# Swapping side chains in an antibody against a MarR family regulator

The starting design is an antibody Fv, a pair of heavy-chain and light-chain variable domains totalling 225 residues. Its target is a putative MarR family transcriptional regulator from Bifidobacterium, and the prediction cannot say with confidence how the antibody sits on it. Nothing here is measured: the structures are computed, and every binding outcome is inferred from them.

Target sequence: MDVKEVIDRSYDVWFGMNHFYEEWAKSHGMTDNTLMIFYVISSIGPDVTPRMIIDKLHLPKQTVTSTLNVMEGKGYITRETSPHSGREKVIRLTDYGQGISDSVLAQLYEMESGAYSQLSPEERDEFTRINQKLLDLLHLD

Starting design: VH: QITLKESGPTLVKPTQTLTLTCTVSGFSLTFYDVHWIRQPPGKALEWLGVIFVSGRTYYNAAFMSRLTITKDNSKNQVVLTMNNMDPVDTATYYCARALGGIVAFEYWGQGTLVTVSS VL: DIQMTQSPSSLSASVGDRVTITCKASQDISNLLAWYQQKPGKAPKLLIYDASTRHTGVPDRFSGSGYGTDFTFTISSLQPEDIATYFCQQALRDPFTFGQGTKLEIK

The predicted pose of the binder on its target:
Amino acid sequence: MDVKEVIDRSYDVWFGMNHFYEEWAKSHGMTDNTLMIFYVISSIGPDVTPRMIIDKLHLPKQTVTSTLNVMEGKGYITRETSPHSGREKVIRLTDYGQGISDSVLAQLYEMESGAYSQLSPEERDEFTRINQKLLDLLHLD
Amino acid sequence: QITLKESGPTLVKPTQTLTLTCTVSGFSLTFYDVHWIRQPPGKALEWLGVIFVSGRTYYNAAFMSRLTITKDNSKNQVVLTMNNMDPVDTATYYCARALGGIVAFEYWGQGTLVTVSS
Amino acid sequence: DIQMTQSPSSLSASVGDRVTITCKASQDISNLLAWYQQKPGKAPKLLIYDASTRHTGVPDRFSGSGYGTDFTFTISSLQPEDIATYFCQQALRDPFTFGQGTKLEIK
């Protein structure tokens, strides 16, 4: 398979994956951005800042800010002044938000595990290896 | 064939504790939350609370002092306990599952009427 | 608590009529509103969520609209099997509150 064909097919897969996750999040009552913010808080919390979320997700500041505003309005998070950062607020899940986060992230894991477990161990190893290698190669230029 | 079914006593005396069991089928309590909702005769539905996948609970503040929701994932059971029952608590009690993360209740049990009288 | 006020409380209409029920929220709930049908002795049935999205299997004659505080539910051509009580419910935040209902009868 030549390089142009690999690139073209890779875009098709990327578009399909993005569409799938957008629709999956929508069917669970949220945007994919909200879903990913729940994921980040679960991964690196407690006491995450908006800057940490921006840096982890590689999303525009305004996108993260607007998503956090929606989440606060739904009662999922609170913003608290950090005693260590001066003016930057810390994002914390409310008890209700923690419940929503636990449930949607469990459902996400079930869905993804159902798909990944149908790959052989060798396919999973090659998938992760090749994707990491490509990422490293892209960074050399 | 997702189903929920409420079971328990249909008559309770004032001051007694109500215990209702919701038995679920066609889905796992490790992946889906369960809500309790009641309807007094001729009146609006009242949301009571939720037990999340994690086992964390969240209750309507009007009931939280006397309401407990628990579950046993291996038995497919969610249990509602409400202390100090009063005649105003006479209602049909439902367990329900929401549509994904949206709090719109797609699946309901058939309901069980609980009458509180001496 | 977010109060949900429905009108009218009851309504009589003929088969084939257009029926409209309104629901007002005491504060902005965006589009986070559901509509239910409940027949006597039965559990509620979800018809519409997110103000305007029909649930699977719900006939096209049922529709909803609205945003913010003012919401409308419409049956475009009333059928005999539509005799029921209809409720709105806000889905923004706990406690998730319901309207008192609109009892719909056929003349």
């Amino acid at each position: 398979m030549d390089v142009k064909e690999v690139i073209d097919r890779s875009y098709d897969v990327w578009f399909g994956m993005n569409h799938f996750y957008e629709e999956w999040a929508k069917s669970h009552g949220m945007t994919d951005n909200t879903l990913m913010i729940f994921y980040v808080i679960s991964s690196i919390g407690p006491d995450v800042t908006p800057r940490m979320i921006i840096d982890k997700l590689h999303l525009p500041k305004q996108t993260v800010t607007s998503t956090l505003n929606v989440m606060e309005g739904k009662g999922y998070i609170t913003r608290e002044t950090s005693p260590h950062s001066g003016r930057e607020k810390v994002i914390r899940l409310t008890d209700y938000g923690q419940g929503i986060s636990d449930s949607v992230l469990a459902q996400l894991y079930e869905m993804e595990s159902g798909a990944y477990s149908q790959l052989s161990p060798e396919e999973r190893d090659e998938f992760t290896r090749i994707n990491q290698k490509l990422l490293d190669l892209l960074h050399l230029d | 064939q997702i189903t929920l079914k409420e079971s328990g006593p249909t008559l309770v005396k004032p001051t007694q504790t109500l215990t209702l069991t919701c038995t679920v089928s066609g889905f796992s309590l490790t992946f889906y939350d369960v809500h309790w909702i009641r309807q007094p005769p001729g009146k609006a539905l009242e949301w009571l609370g939720v037990i999340f996948v994690s086992g964390r609970t969240y209750y309507n503040a009007a009931f939280m002092s006397r309401l407990t929701i628990t579950k046993d994932n291996s038995k497919n059971q969610v249990v509602l306990t409400m202390n100090n029952m009063d005649p105003v608590d006479t209602a049909t009690y439902y367990c329900a599952r929401a549509l994904g993360g949206i709090v719109a209740f797609e699946y309901w049990g058939q309901g069980t009427l609980v009458t509180v009288s001496s | 608590d977010i109060q949900m006020t429905q009108s009218p409380s009851s309504l009589s209409a003929s088969v084939g009529d257009r029926v409209t029920i309104t629901c007002k929220a005491s504060q902005d709930i965006s589009n986070l509103l559901a509509w239910y049908q409940q027949k006597p002795g039965k559990a509620p049935k979800l018809l519409i969520y997110d103000a305007s999205t029909r649930h699977t299997g719900v006939p096209d004659r049922f529709s909803g609209s609205g945003y913010g505080t003012d919401f409308t539910f419409t049956i475009s051509s009333l059928q005999p099997e539509d005799i029921a009580t209809y409720f709105c419910q806000q889905a923004l935040r706990d406690p998730f509150t319901f309207g008192q209902g609109t009892k719909l009868e056929i003349k």

Residues are numbered sequentially along each chain, without a standard antibody scheme. Each design is made from, and compared with, the best one so far, called the baseline.

## 1. Heavy-chain p.Tyr32Ser

The swap p.Tyr32Ser in the first heavy-chain binding loop, CDR-H1, is predicted to destabilize the complex. Serine keeps a hydroxyl group but gives up tyrosine's ring and reach. Neither version is placed reliably on the target, so no particular contact explains the loss. Tyrosine stays.

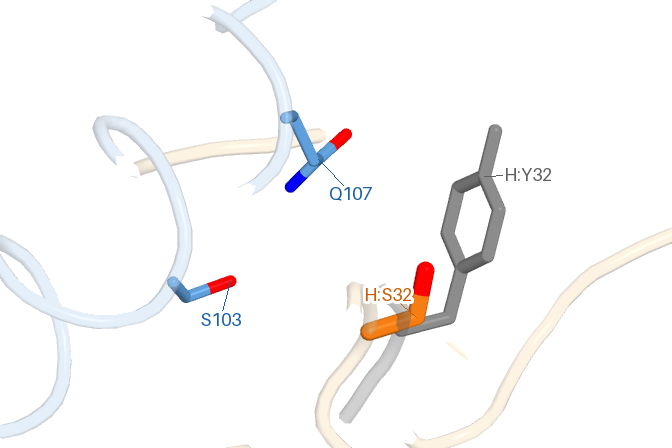
Heavy-chain p.Tyr32Ser, with the old side chain in gray, the new one in orange, and target Ser103 and Gln107 in blue. In every panel, a dashed line is a polar contact in that particular model; some don't hold up in repeat predictions, and the text doesn't count them.

## 2. Heavy-chain p.Ser54Asn

With p.Ser54Asn in heavy-chain CDR-H2, the antibody is a poorer predicted binder. Both residues are polar, but asparagine is larger and forms hydrogen bonds with a different geometry. The pose is uncertain before and after, leaving the cause open. The baseline keeps serine.

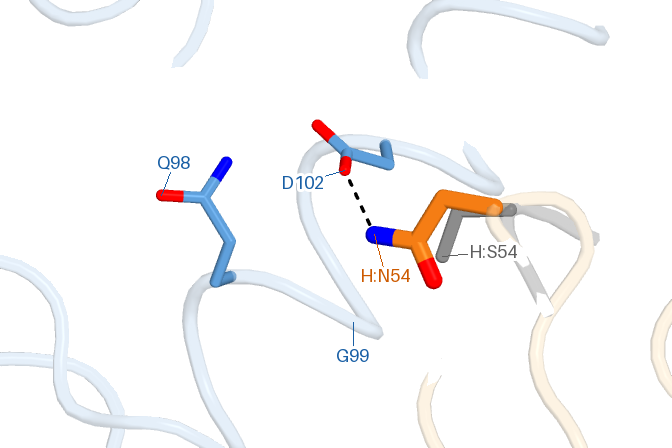
Heavy-chain p.Ser54Asn beside target Gln98, Gly99 and Asp102.

## 3. Heavy-chain p.Phe52Ala

Also in CDR-H2, heavy-chain p.Phe52Ala gives a poorer predicted binder than the baseline. Cutting phenylalanine back to a methyl group removes a broad hydrophobic surface. That surface may be useful, although neither model is dependable enough to show where. The swap is dropped.

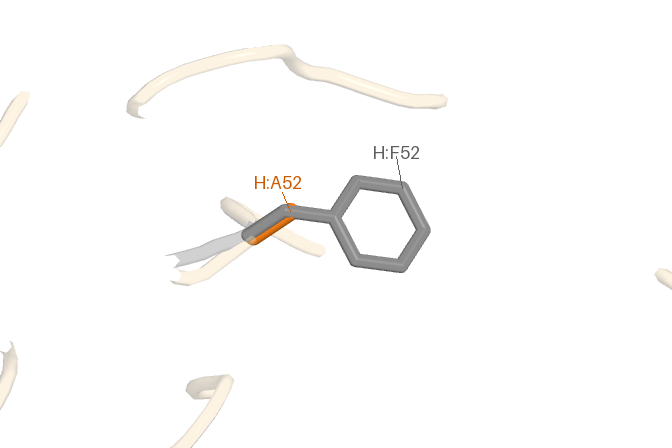
Heavy-chain p.Phe52Ala, with the old binder laid onto the new pose and no target residue near enough to draw.

## 4. Light-chain p.Arg93Lys

Light-chain p.Arg93Lys, in CDR-L3, leaves the predicted stability of the complex essentially unchanged. Both side chains are long and positively charged, which may be why the exchange matters little. The antibody's placement remains unresolved, and arginine is retained.

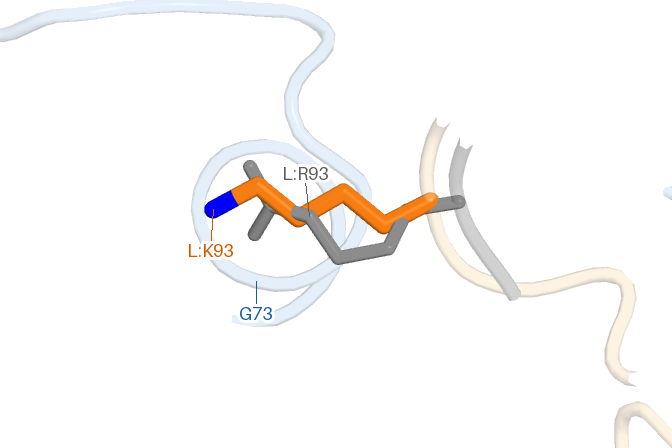
Light-chain p.Arg93Lys shown with target Gly73.

## 5. Heavy-chain p.Asp33Glu

Lengthening an acidic side chain in CDR-H1 through heavy-chain p.Asp33Glu is predicted to destabilize the complex. The charge is the same, so the extra methylene group's reach or flexibility is a plausible cause. There are no trustworthy contacts on either side to test that idea. Aspartate remains.

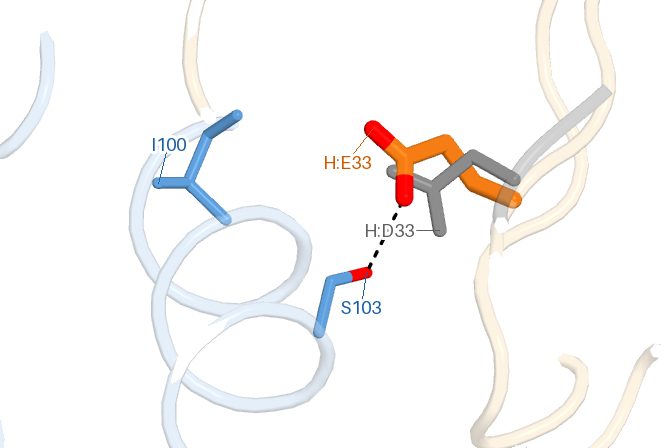
Heavy-chain p.Asp33Glu near target Ile100 and Ser103.

## 6. Heavy-chain p.Phe52Gln

The design carrying heavy-chain p.Phe52Gln is a poorer predicted binder. Glutamine offers this CDR-H2 position more bulk than alanine does, but it is polar and flexible. The two results together suggest a preference for a large hydrophobic or aromatic group, though the poses are too uncertain to identify a partner. Phenylalanine stays.

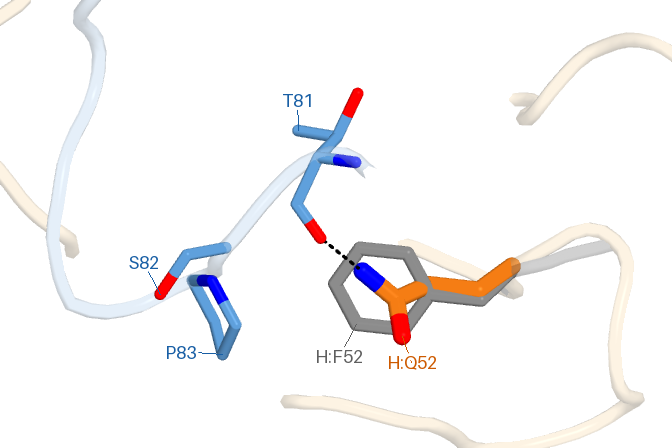
Heavy-chain p.Phe52Gln with target Thr81, Ser82 and Pro83, the old binder laid onto the new pose.

## 7. Heavy-chain p.Tyr58Glu

Further along CDR-H2, heavy-chain p.Tyr58Glu is predicted to make the complex less stable. It removes an aromatic ring and adds a negative charge at once. Either could matter, and without a settled pose the contacts cannot separate them. The baseline is unchanged.

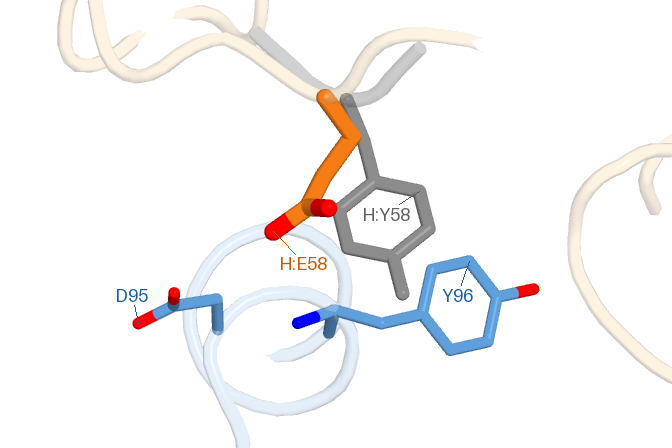
Heavy-chain p.Tyr58Glu alongside target Asp95 and Tyr96.

## 8. Heavy-chain p.Phe31Arg

Heavy-chain p.Phe31Arg in CDR-H1 yields a poorer predicted binder. A hydrophobic ring gives way to a flexible, charged side chain that is costly to withdraw from water. This is only a possible explanation, since neither antibody has a well-defined position on the target. The starting design remains the baseline.

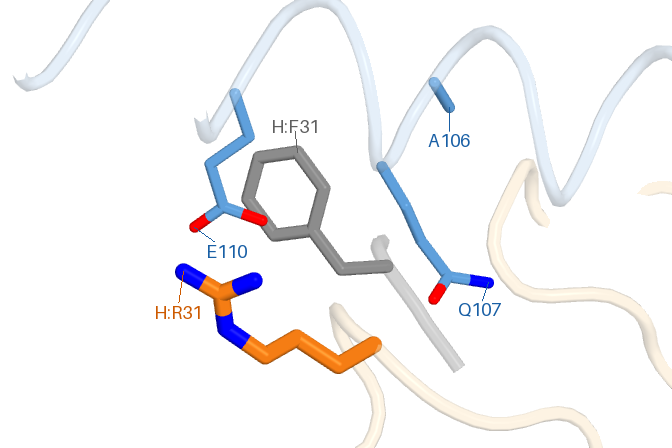
Heavy-chain p.Phe31Arg with target Ala106, Gln107 and Glu110.

## 9. Heavy-chain p.Gly101Phe

In CDR-H3, heavy-chain p.Gly101Phe is predicted to stabilize the complex greatly. The glycine version has no dependable pose, whereas the new phenylalanine nestles against target His28, Met30, Ile100, Ser103, Val104 and Gln107. Its backbone also forms a hydrogen bond with the backbone of target His28.

Target Met30, Ile100 and Val104 offer a hydrophobic surface well suited to a ring. Glycine has no side chain to put there, so phenylalanine probably supplies an anchor that fixes the antibody in place. This design becomes the baseline.

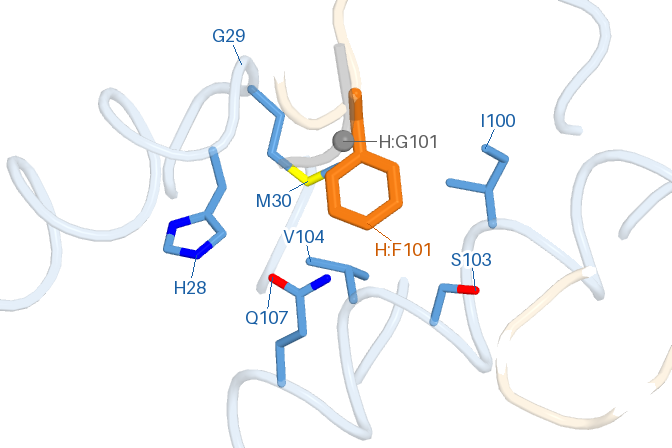
Heavy-chain p.Gly101Phe among target His28, Gly29, Met30, Ile100, Ser103, Val104 and Gln107.

## 10. Heavy-chain p.Val53His

Adding heavy-chain p.Val53His in CDR-H2 makes a far poorer predicted binder. Valine rests against target Ser103. Histidine keeps that contact, adds packing against target Asp102 and hydrogen-bonds to its backbone.

However, neighbouring heavy-chain Ser54 loses both its hydrogen bond and its packing with target Asp102. The larger histidine may be displacing its neighbour, so new contacts at a swapped residue need weighing against losses nearby. Valine is kept.

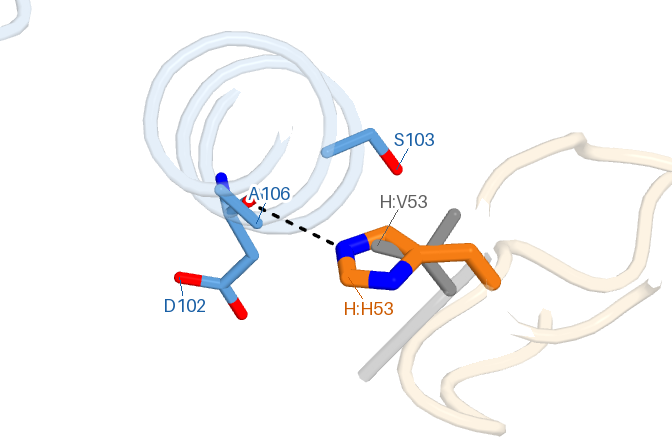
Heavy-chain p.Val53His next to target Asp102, Ser103 and Ala106.

## 11. Light-chain p.Leu92Val

The CDR-L3 swap light-chain p.Leu92Val is predicted to destabilize the complex. Leucine lies against target Lys74, while the shorter valine only grazes target Gly73 and Lys74. Light-chain Arg93 also loses its packing against that lysine.

Lysine has a hydrocarbon stem beneath its charged tip, and leucine's extra reach probably helps hold the loop against it. The baseline retains leucine.

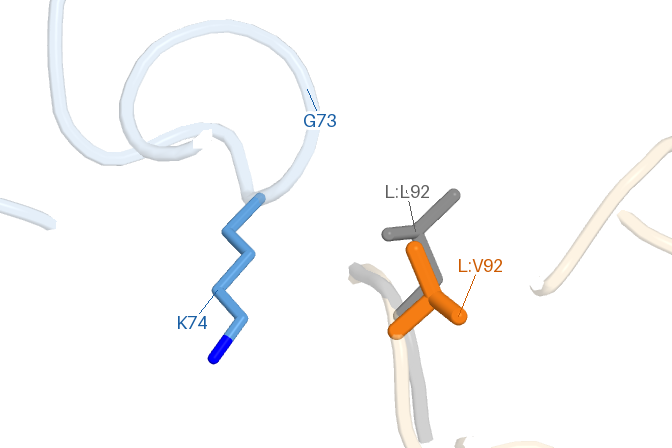
Light-chain p.Leu92Val beside target Gly73 and Lys74.

## 12. Heavy-chain p.Phe52Leu

Heavy-chain p.Phe52Leu is predicted to destabilize the complex severely. In the baseline, this CDR-H2 ring sits against target Tyr96, Gly99 and Ile100. With leucine, the antibody can no longer be placed with confidence.

Hydrophobicity alone therefore seems insufficient. Alanine and glutamine also fare worse than phenylalanine in the starting design, suggesting that the broad, flat ring matters, perhaps because it fits the space over target Gly99. Phenylalanine is retained.

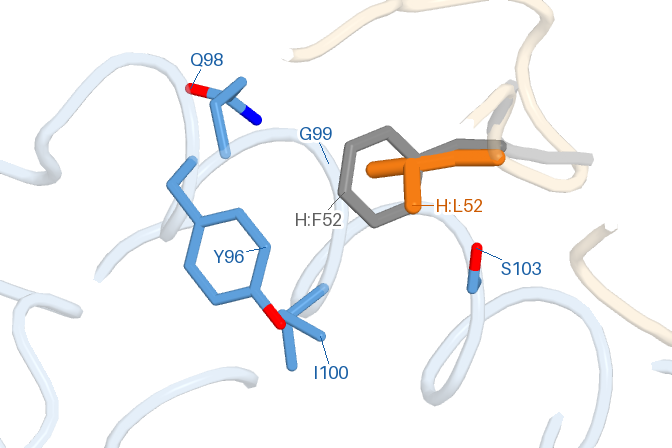
Heavy-chain p.Phe52Leu, with the variant laid onto the earlier design's pose near target Tyr96, Gln98, Gly99, Ile100 and Ser103.

## 13. Heavy-chain p.Phe31Leu

The same exchange in CDR-H1, heavy-chain p.Phe31Leu, produces a better predicted binder. Both residues make a backbone hydrogen bond to target Gln107 and lie against target Glu110. Leucine additionally packs against Gln107.

A smaller, branched hydrophobic side chain may fit this helical surface more comfortably. That reading also accommodates the poorer result for long, charged arginine, although it comes from an earlier baseline. Leucine is carried forward with heavy-chain Phe101.

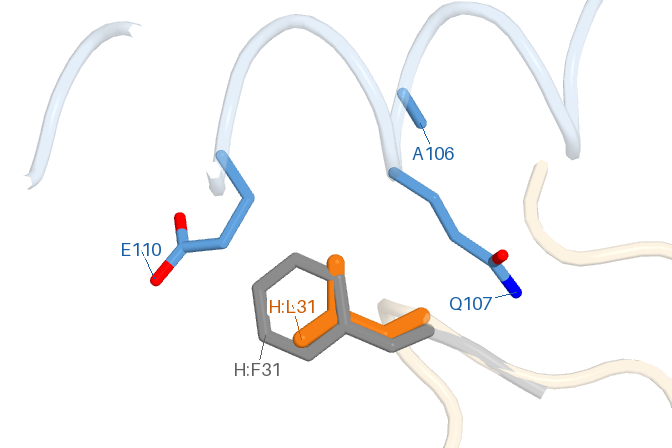
Heavy-chain p.Phe31Leu with target Ala106, Gln107 and Glu110.

## 14. Heavy-chain p.Val103Met and light-chain p.Asp94Pro

Together, heavy-chain p.Val103Met in CDR-H3 and light-chain p.Asp94Pro in CDR-L3 are predicted to stabilize the complex. The heavy-chain valine only brushes target Tyr96, and methionine makes similarly faint contact with target Tyr96 and Ile100. On the light chain, aspartate's marginal contact with Tyr96 becomes packing by proline.

Proline often sits well against aromatic rings and can stiffen a loop, while methionine offers flexible hydrophobic reach. Neither swap is tested alone, so the gain belongs to the pair. Both are kept.

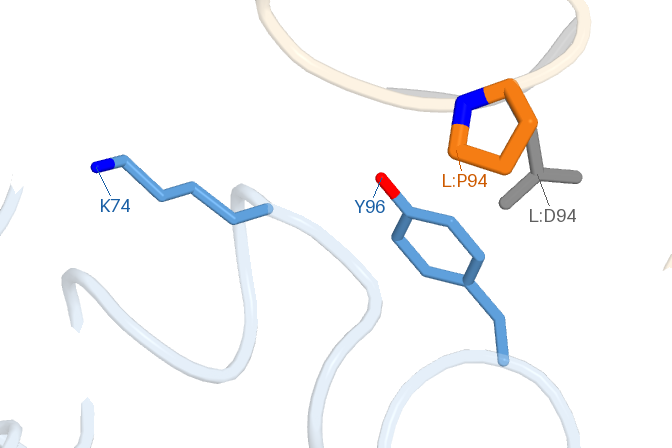
Light-chain p.Asp94Pro shown with target Lys74 and Tyr96.

## The final design

Design 14 is the best overall, with a confidently modelled interface, and is a far better predicted binder than the start. It carries heavy-chain p.Phe31Leu, p.Gly101Phe and p.Val103Met, plus light-chain p.Asp94Pro.

Final sequence: VH: QITLKESGPTLVKPTQTLTLTCTVSGFSLTLYDVHWIRQPPGKALEWLGVIFVSGRTYYNAAFMSRLTITKDNSKNQVVLTMNNMDPVDTATYYCARALGFIMAFEYWGQGTLVTVSS VL: DIQMTQSPSSLSASVGDRVTITCKASQDISNLLAWYQQKPGKAPKLLIYDASTRHTGVPDRFSGSGYGTDFTFTISSLQPEDIATYFCQQALRPPFTFGQGTKLEIK

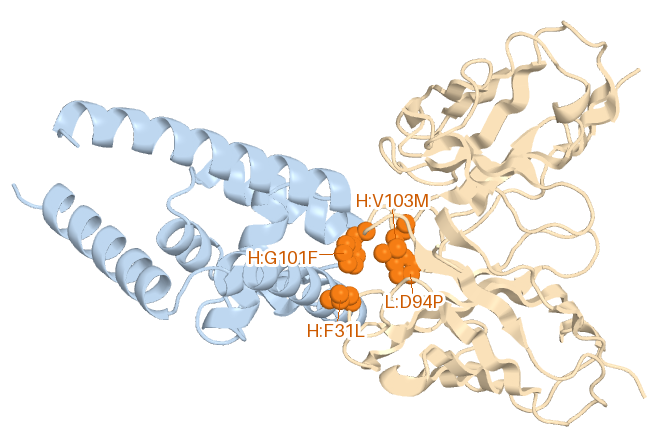
The whole final complex, with the target in pale blue, the binder in pale orange, and side chains that differ from the start as orange spheres.

## What this target wants from a binder

The predictions favor an aromatic core. Heavy-chain Phe101 covers the patch around target Met30, Ile100 and Val104, while heavy-chain Phe52 lies over target Tyr96, Gly99 and Ile100. Heavy-chain Tyr58 adds a ring against target Asp95 and Tyr96.

Around this core they favor compact residues. Heavy-chain Asp33 and the backbone of heavy-chain Val53 hydrogen-bond to target Ser103, and heavy-chain Ser54 to target Asp102. Heavy-chain Arg56 forms a salt bridge with target Asp95, though no swap tests its importance.

Elsewhere, the models prefer leucine at heavy-chain position 31, against target Glu110, and at light-chain position 92, against target Gly73 and Lys74. Light-chain Arg93 also engages that loop, and its tolerance of lysine is seen only in the uncertain starting pose. Light-chain Pro94, against target Tyr96, is favored in combination with heavy-chain Met103.

The predictions argue against removing the rings at heavy-chain positions 32, 52, 58 and 101, enlarging heavy-chain residues 33, 53 and 54, placing arginine at heavy-chain position 31, or shortening light-chain Leu92.